Student: What are the two sequences?

Tutor: The target is a DUF1828 domain-containing protein from Aeromonadaceae, possibly just one domain of it: MLNRQCDYVLTGESPVHAHIVVNPTGWLEVEIAERGQCFVAELDKVFFRRGEQGMQLVCECAARQVSLSLESQDAFELYRMIDDARQELECLMCDL

The starting binder is a nanobody, numbered sequentially along its chain: QVKLEESGGGSVQAGGSLRLSCAASGHISSYALRGWFRQVPGKEREGVARIILKVDLPWYADSVRDRFTISQDNAKNTVYLQMNSLKLEDTAIYYCTLGKNVSDQSGSDPAVWGQGTQVTVSS

Structure prediction before any mutation:
């Protein structure tokens, strides 16, 4: 299983960069250097919703939610990477 | 089995607009992706626009970004492709599709294809 990595410029008033790692063992790792923000979320605790500034990735982390606003094409790519990672994990479970 | 029925194709002058529609018969809840592919005679089919059903999240090929818009109407079980500022190179057979997964590697071909509708753009 290989991690997938991507870098996006988040939508909003000022551009900030998110470095995202999709770990197929069930984790999403996020780093936003401009905000000094780094967190990890379970893949089954992330979801997408439409927001005012485009599509949002919502990560339920511990006792809080973190939202990242993405332009449509970036959100689509990330959705696909997360979906691929979930499918890889599901296939491994089926082999058990 | 789900069936797809396309409509709205035809002939138009360059710079014009067309709206394609695709109604699905049956339940599509087991599918993740709806979209449009096109085929120019003598070439491979290519993805034009896709939409993730659960989140209404579109994707567009670079050649059609800002000119084409994909949308869906869940009440009518229908997907649309609004094609504006049409160019000669948009001439093709357009196919409505359903995909099981959004993944490139999983189900590289759509699971369900419509019959296709001809779009012809003339100068």
């Amino acid at each position: 299983m290989l991690n997938r990595q991507c870098d996006y410029v988040l939508t909003g008033e000022s551009p900030v960069h998110a470095h995202i790692v999709v770990n197929p063992t069930g984790w999403l790792e996020v780093e936003i250097a401009e905000r000094g923000q780094c967190f990890v979320a379970e893949l089954d605790k992330v979801f997408f919703r439409r927001g005012e500034q485009g599509m949002q990735l919502v990560c339920e982390c511990a006792a809080r939610q973190v939202s990242l606003s993405l332009e449509s094409q970036d959100a689509f790519e990330l959705y696909r990477m997360i979906d691929d990672a979930r499918q890889e994990l599901e296939c491994l479970m089926c082999d058990l | 089995q789900v069936k797809l029925e396309e409509s709205g194709g035809g002939s138009v002058q360059a710079g014009g607009s067309l709206r394609l529609s695709c109604a699905a018969s049956g339940h599509i809840s087991s599918y993740a992706l709806r979209g449009w592919f096109r085929q120019v005679p003598g070439k491979e089919r290519e993805g034009v626009a896709r939409i993730i059903l659960k989140v209404d999240l579109p994707w567009y090929a670079d050649s059609v970004r800002d000119r084409f818009t994909i949308s869906q109407d869940n009440a009518k079980n229908t997907v649309y492709l609004q094609m504006n500022s049409l160019k000669l190179e948009d001439t093709a057979i357009y196919y409505c599709t359903l995909g099981k997964n959004v993944s490139d590697q999983s189900g590289s071909d759509p699971a369900v294809w419509g019959q296709g509708t001809q779009v012809t753009v003339s100068s």

Every structure and binding outcome here comes from prediction, and nothing is measured.

Student: Where does the nanobody sit?

Tutor: Mainly along a target helix running from S72 to Q87, and against the target's strand residues R50 and M55. Binder L33 in CDR1 and R50, I52, V55, L57 and W59 in CDR2 gather around target F76 and Y79. Binder D56 forms a salt bridge with the target's own R50, while V102 and S103 in CDR3 reach target R80 and D84. This design is the first baseline, and each candidate mutates the current baseline.

Student: What does I52T do?

Tutor: It is predicted to weaken binding sharply. In CDR2, I52 rests against target F76 and Y79, and with threonine no reliable bound arrangement emerges. A smaller, polar side chain probably covers those rings poorly.

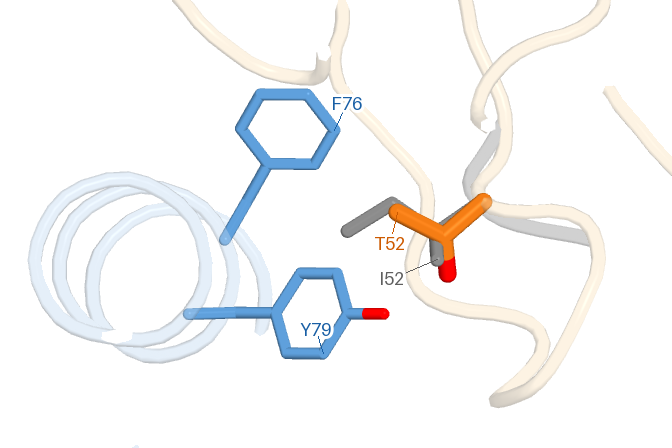
I52T is shown by target F76 and Y79, with the old side chain gray, the new one orange and target residues blue. The close-ups each come from a single predicted structure, whose polar contacts are dashed; the description keeps to bonds found in a majority of the models.

Student: And K54F with D104S?

Tutor: Predicted affinity is much lower. K54 in CDR2 only grazes target Y79, as D104 in CDR3 does target R80, yet the candidate has no dependable pose. Such faint contacts don't explain the loss.

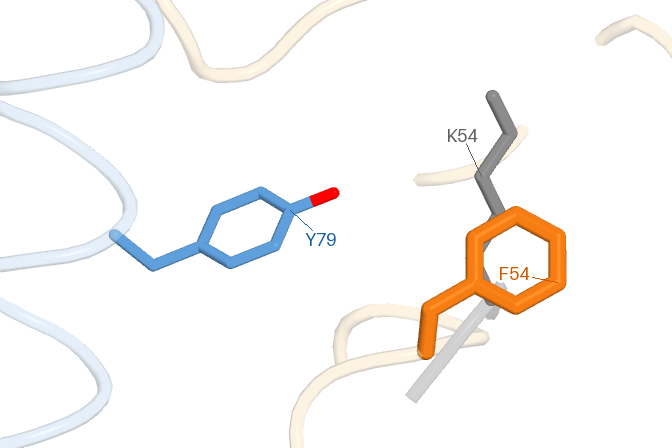
K54F is shown near target Y79, with the variant overlaid on the earlier design's pose.

Student: What about D56S with S103V?

Tutor: The pair is predicted to diminish binding. Serine gives up D56's salt bridge and backbone hydrogen bond to target R50, and valine gives up S103's hydrogen bond to target D84. The binder shifts, and its V102 leaves target Y79 and R80. Either polar loss could be responsible.

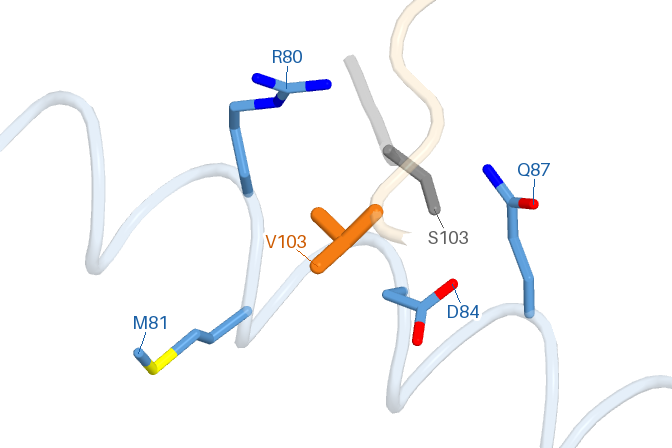
S103V is shown with target R80, M81, D84 and Q87.

Student: How do P58T and W59I fare?

Tutor: They are predicted to be very harmful, leaving no trustworthy pose. In the baseline's CDR2, P58 makes a backbone hydrogen bond to target S72, and W59 lies against target Q73 and F76. Isoleucine lacks tryptophan's broad face, which may matter, but the two effects can't be separated.

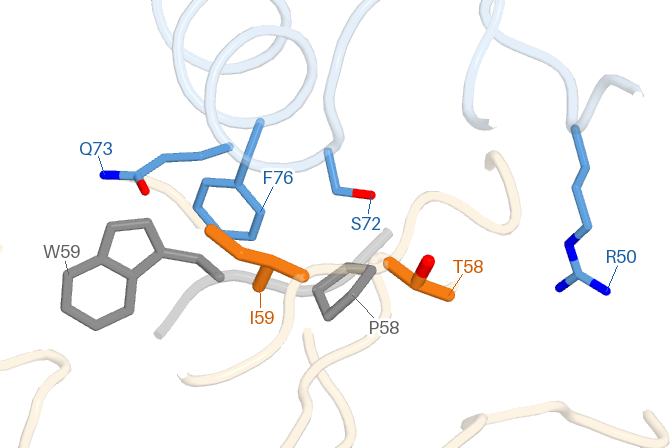
P58T and W59I are shown with target R50, S72, Q73 and F76.

Student: Suppose it's P58D with S106T?

Tutor: Predicted affinity falls steeply, and the binder can't be placed with confidence. S106 in CDR3 has no lasting target contact, so suspicion falls on P58 and its link to target S72, though neither mutation is tested alone.

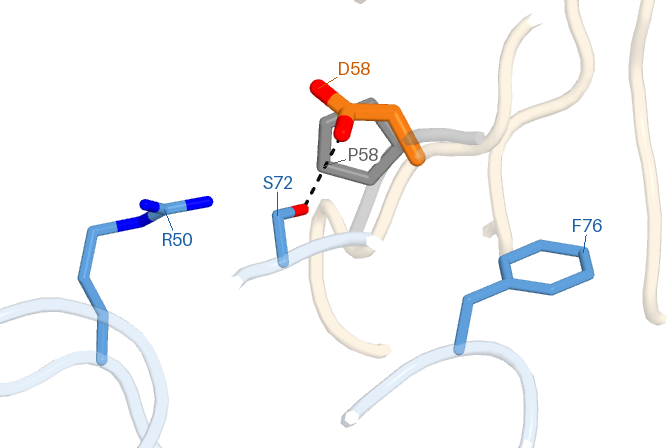
P58D is shown with target R50, S72 and F76.

Student: What happens with S103R?

Tutor: It is predicted to be harmless, but no gain, so the baseline stays. Serine's hydrogen bond to target D84 gives way to salt bridges with target D83 and D84 and a hydrogen bond to target Q87. The charges match, but the cost of ordering and desolvating a long side chain may cancel the benefit.

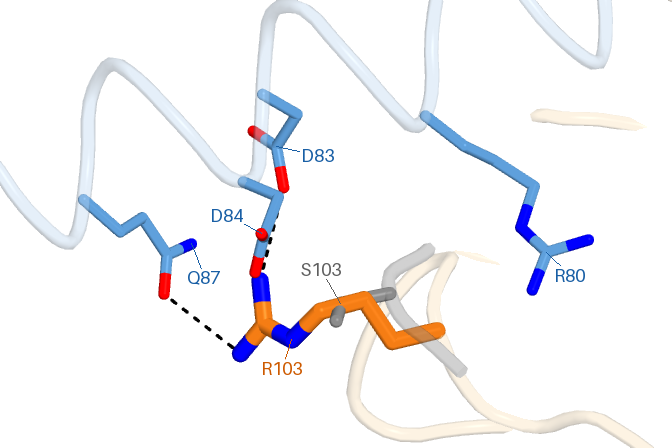
S103R is shown with target R80, D83, D84 and Q87.

Student: And S103R together with P58N?

Tutor: Predicted affinity is about unchanged. N58 keeps the backbone hydrogen bond to target S72, so proline isn't indispensable. R103 now lies against the like-charged target R80 and makes a backbone hydrogen bond to target D84. Binder K100 and N101 gain backbone bonds to target R80, and N101 replaces V102 against target Y79. CDR3 seems to have several comparable arrangements.

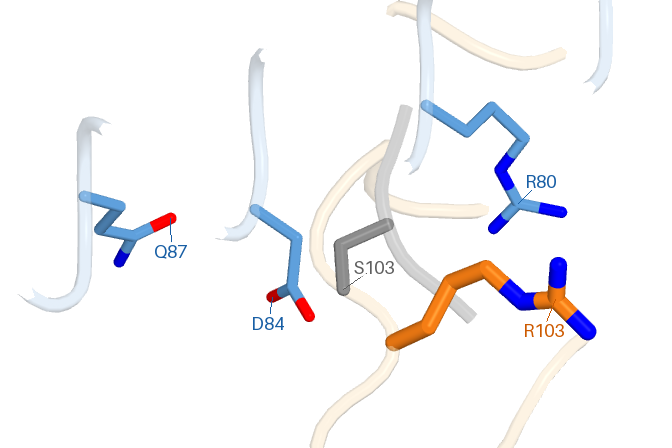
S103R is shown with target R80, D84 and Q87.

Student: What of I52P with D56K?

Tutor: That is predicted to weaken binding greatly, and no credible pose remains. Proline removes isoleucine's cover for target F76 and Y79 and may distort the backbone. Lysine puts a positive charge where aspartate paired with target R50. Either could be enough.

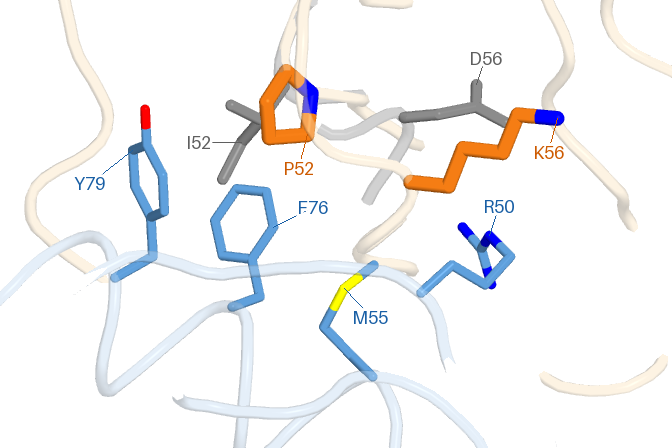
I52P and D56K are shown with target R50, M55, F76 and Y79, the variant overlaid on the earlier design's pose.

Student: How about I52T with P58V?

Tutor: Predicted affinity is far lower, again without a reliable pose. I52T alone already does this, presumably by weakening the contact with target F76 and Y79, so we learn little about valine beside target S72.

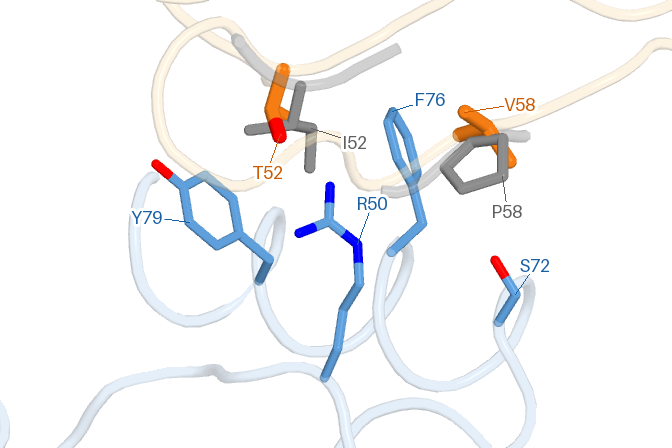
I52T and P58V are shown with target R50, S72, F76 and Y79.

Student: What does S103E give?

Tutor: It is predicted to be harmful. The hydrogen bond to target D84 disappears, and glutamate merely brushes target R80 and D84. Since the longer arginine is tolerated, the likely problem is negative charge near D84.

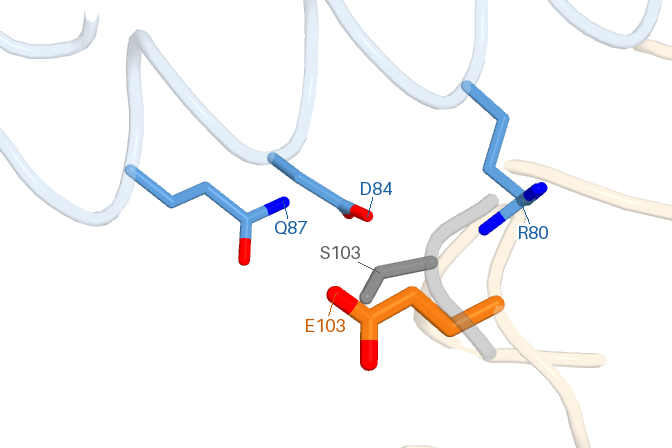
S103E is shown with target R80, D84 and Q87.

Student: And W59M with D104N?

Tutor: Together they are predicted to diminish binding severely, with no convincing pose. D104 hardly reaches target R80, whereas W59 covers target Q73 and F76. A flexible methionine may be a poor substitute for that flat ring, although it isn't tested alone.

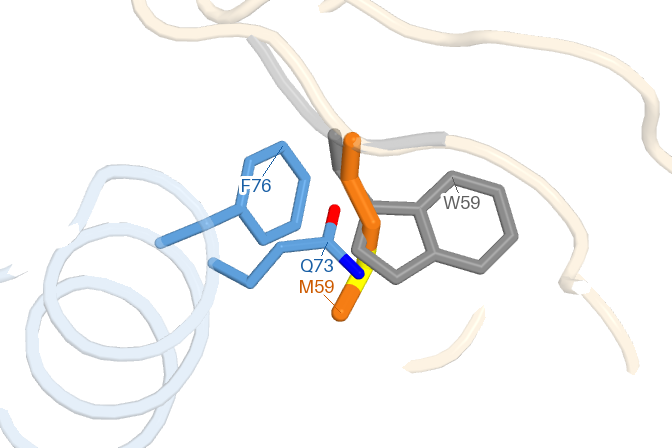
W59M is shown with target Q73 and F76.

Student: What about A32D?

Tutor: It is predicted to boost binding, and this candidate becomes the baseline. In CDR1, alanine has no steady target contact, and aspartate only skims target Y79. The larger changes are in the binder's CDR3: N101 gains a hydrogen bond to target D83, and D109 a salt bridge with target R80. S103 now bonds to target D84 through the backbone, and V102 leaves target Y79 and R80. The benefit looks indirect, perhaps from reseating that loop.

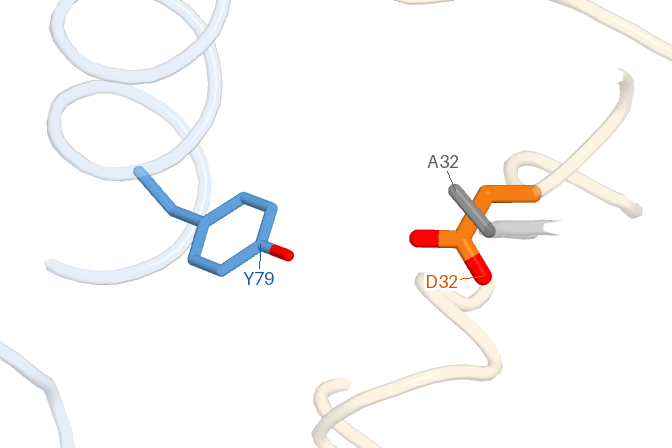
A32D is shown beside target Y79.

Student: How does V55D with V102F do?

Tutor: Predicted affinity is far below the new baseline's, and no pose is dependable. V55 in CDR2 leans on target Y79, and V102 now leans on target Q87. Aspartate brings charge to a hydrophobic contact, while phenylalanine may be too bulky, and either could be the cause.

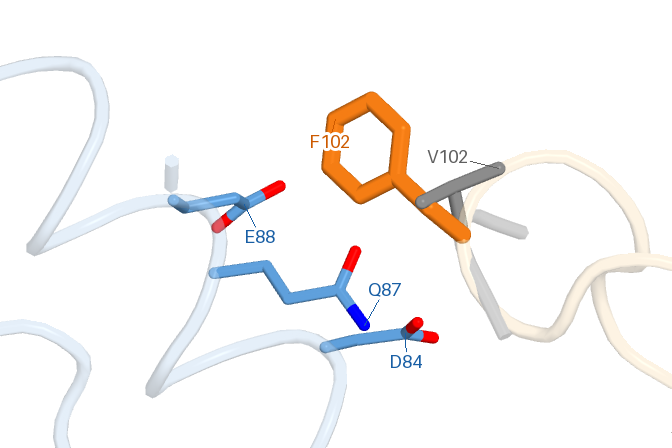
V102F is shown with target D84, Q87 and E88.

Student: And S106F?

Tutor: It is predicted to weaken binding. Neither side chain holds a target contact, but binder D109 loses its salt bridge with target R80. The large ring may alter the shape of CDR3.

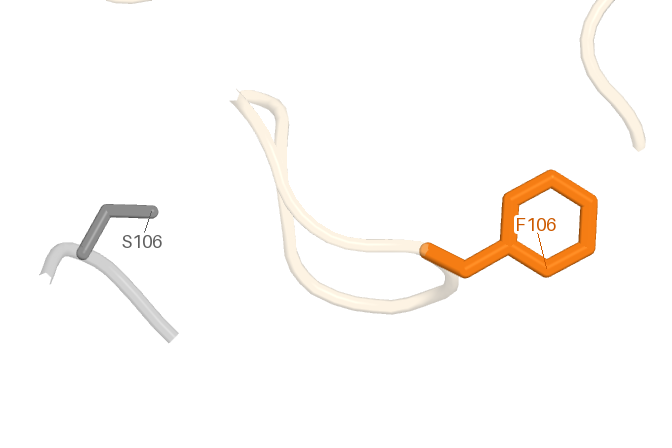
S106F is shown with the old binder overlaid on the new pose and no target residue close enough to draw.

Student: What about D104N with D109E?

Tutor: Predicted affinity is lower. Binder position 104 makes no steady contact either way, while E109 loses the salt bridge D109 makes with target R80. Glutamate keeps the charge but is longer, so geometry may matter, though D104N could contribute.

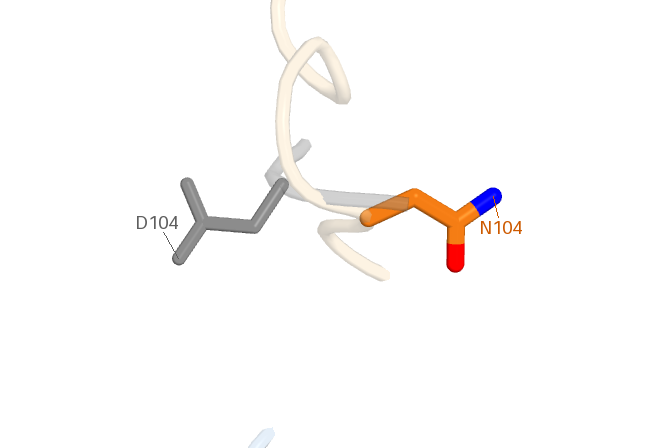
D104N is shown with the old binder overlaid on the new pose and no target residue within drawing range.

Student: What does K54R do?

Tutor: It is predicted to leave binding much as it is, and it isn't kept. Arginine turns lysine's glancing contact with target Y79 into a hydrogen bond. At the edge of the interface, that bond may be worth little more than one to water.

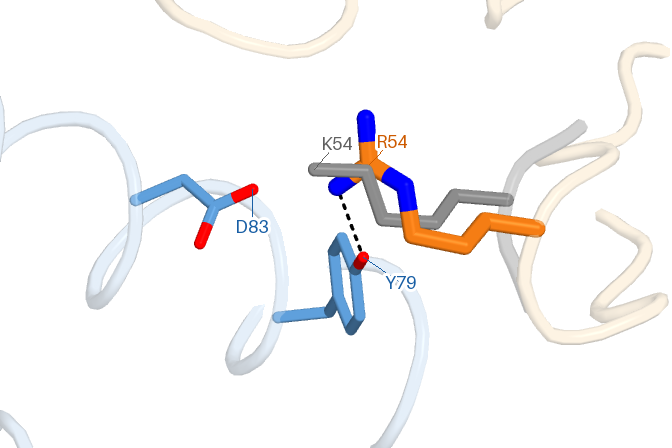
K54R is shown with target Y79 and D83.

Student: And S103L?

Tutor: It is predicted to be harmless, without displacing the baseline. Leucine keeps the backbone hydrogen bond to target D84 and nestles against target R80, M81 and D84, while binder V102 gains a backbone bond to R80. There is evidently room here, but filling it brings no clear predicted gain.

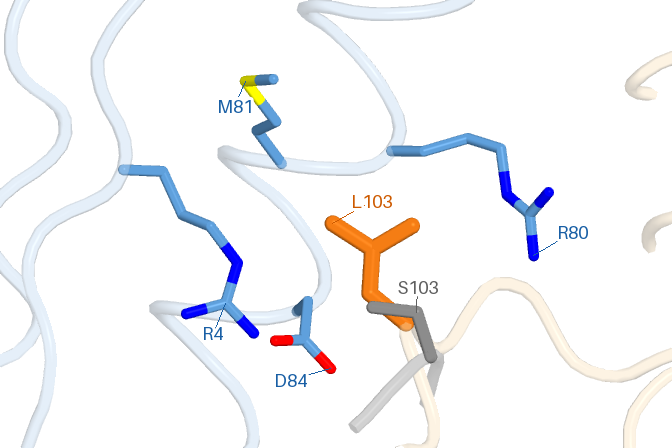
S103L is shown with target R4, R80, M81 and D84.

Student: How do N101S and D104G fare?

Tutor: They are predicted to strengthen binding, and both join the baseline. N101 lies against target R80 and D83 and hydrogen bonds to each. The smaller serine still bonds to D83, links to R80 through the backbone and settles against target Y79. G104 just reaches target D84, to which binder S103 regains a side-chain hydrogen bond, although binder D32 now sits near the like-charged D83. Smaller residues may let CDR3 fit more closely, but neither mutation can be credited alone.

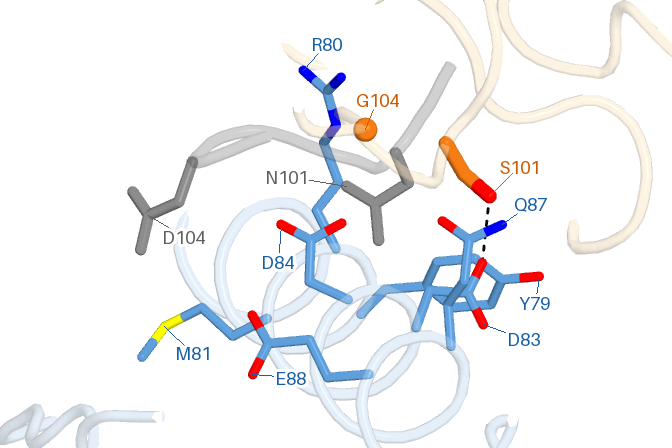
N101S and D104G are shown with target Y79, R80, D83, D84 and Q87.

Student: What happens with L33A?

Tutor: It is predicted to be very harmful. In CDR1, leucine presses on target F76, which alanine no longer reaches. Binder K100 and S101 also lose their backbone hydrogen bonds to target R80, suggesting that L33 both covers the ring and supports CDR3.

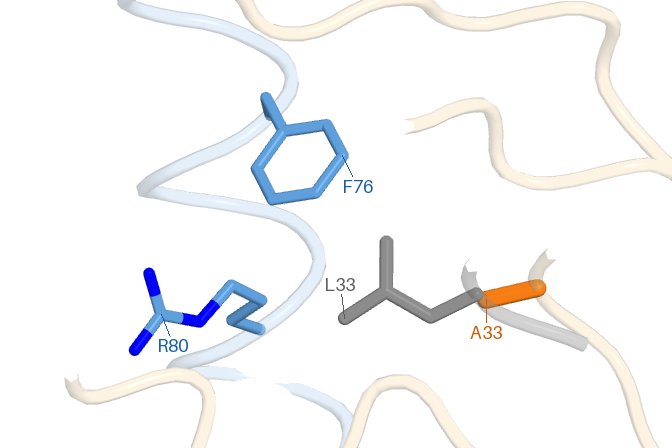
L33A is shown with target F76 and R80.

Student: Which design comes out best overall?

Tutor: The one carrying A32D, N101S and D104G: QVKLEESGGGSVQAGGSLRLSCAASGHISSYDLRGWFRQVPGKEREGVARIILKVDLPWYADSVRDRFTISQDNAKNTVYLQMNSLKLEDTAIYYCTLGKSVSGQSGSDPAVWGQGTQVTVSS

Its predicted affinity is much higher than the starting design's, with moderate confidence in the modelled interface.

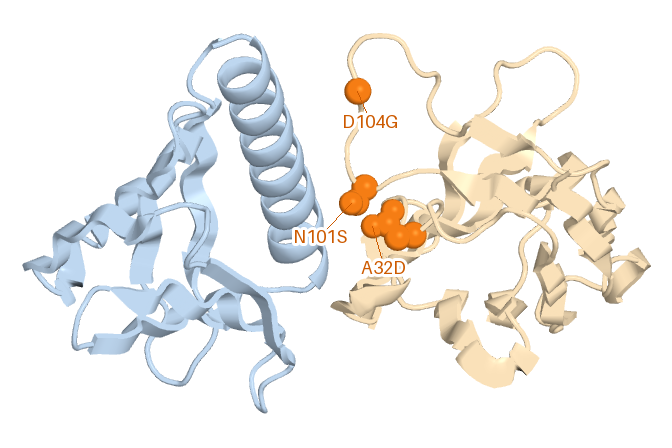
The whole final complex is shown with the target pale blue, the binder pale orange and the side chains that differ from the start as orange spheres.

Student: So what does this target want from a binder?

Tutor: The predictions favor hydrophobic cover for target F76 and Y79. Binder L33 and I52 have the clearest support, since a single mutation at either is predicted to be very harmful. The case for V55 and the aromatic W59 rests on paired mutations, as does that for an acidic D56 facing target R50. L57 is well embedded but untested.

Along target R80, D83 and D84, the predictions favor a polar CDR3, with the small S101 and G104 together, D109 paired with R80, and D32 apparently helping from CDR1. Binder position 103 accepts serine, arginine or leucine. They argue against glutamate there, a bulky ring at binder position 106, and shrinking the side chains around target F76. Extra contacts alone, as with K54R or S103R, need not raise predicted affinity.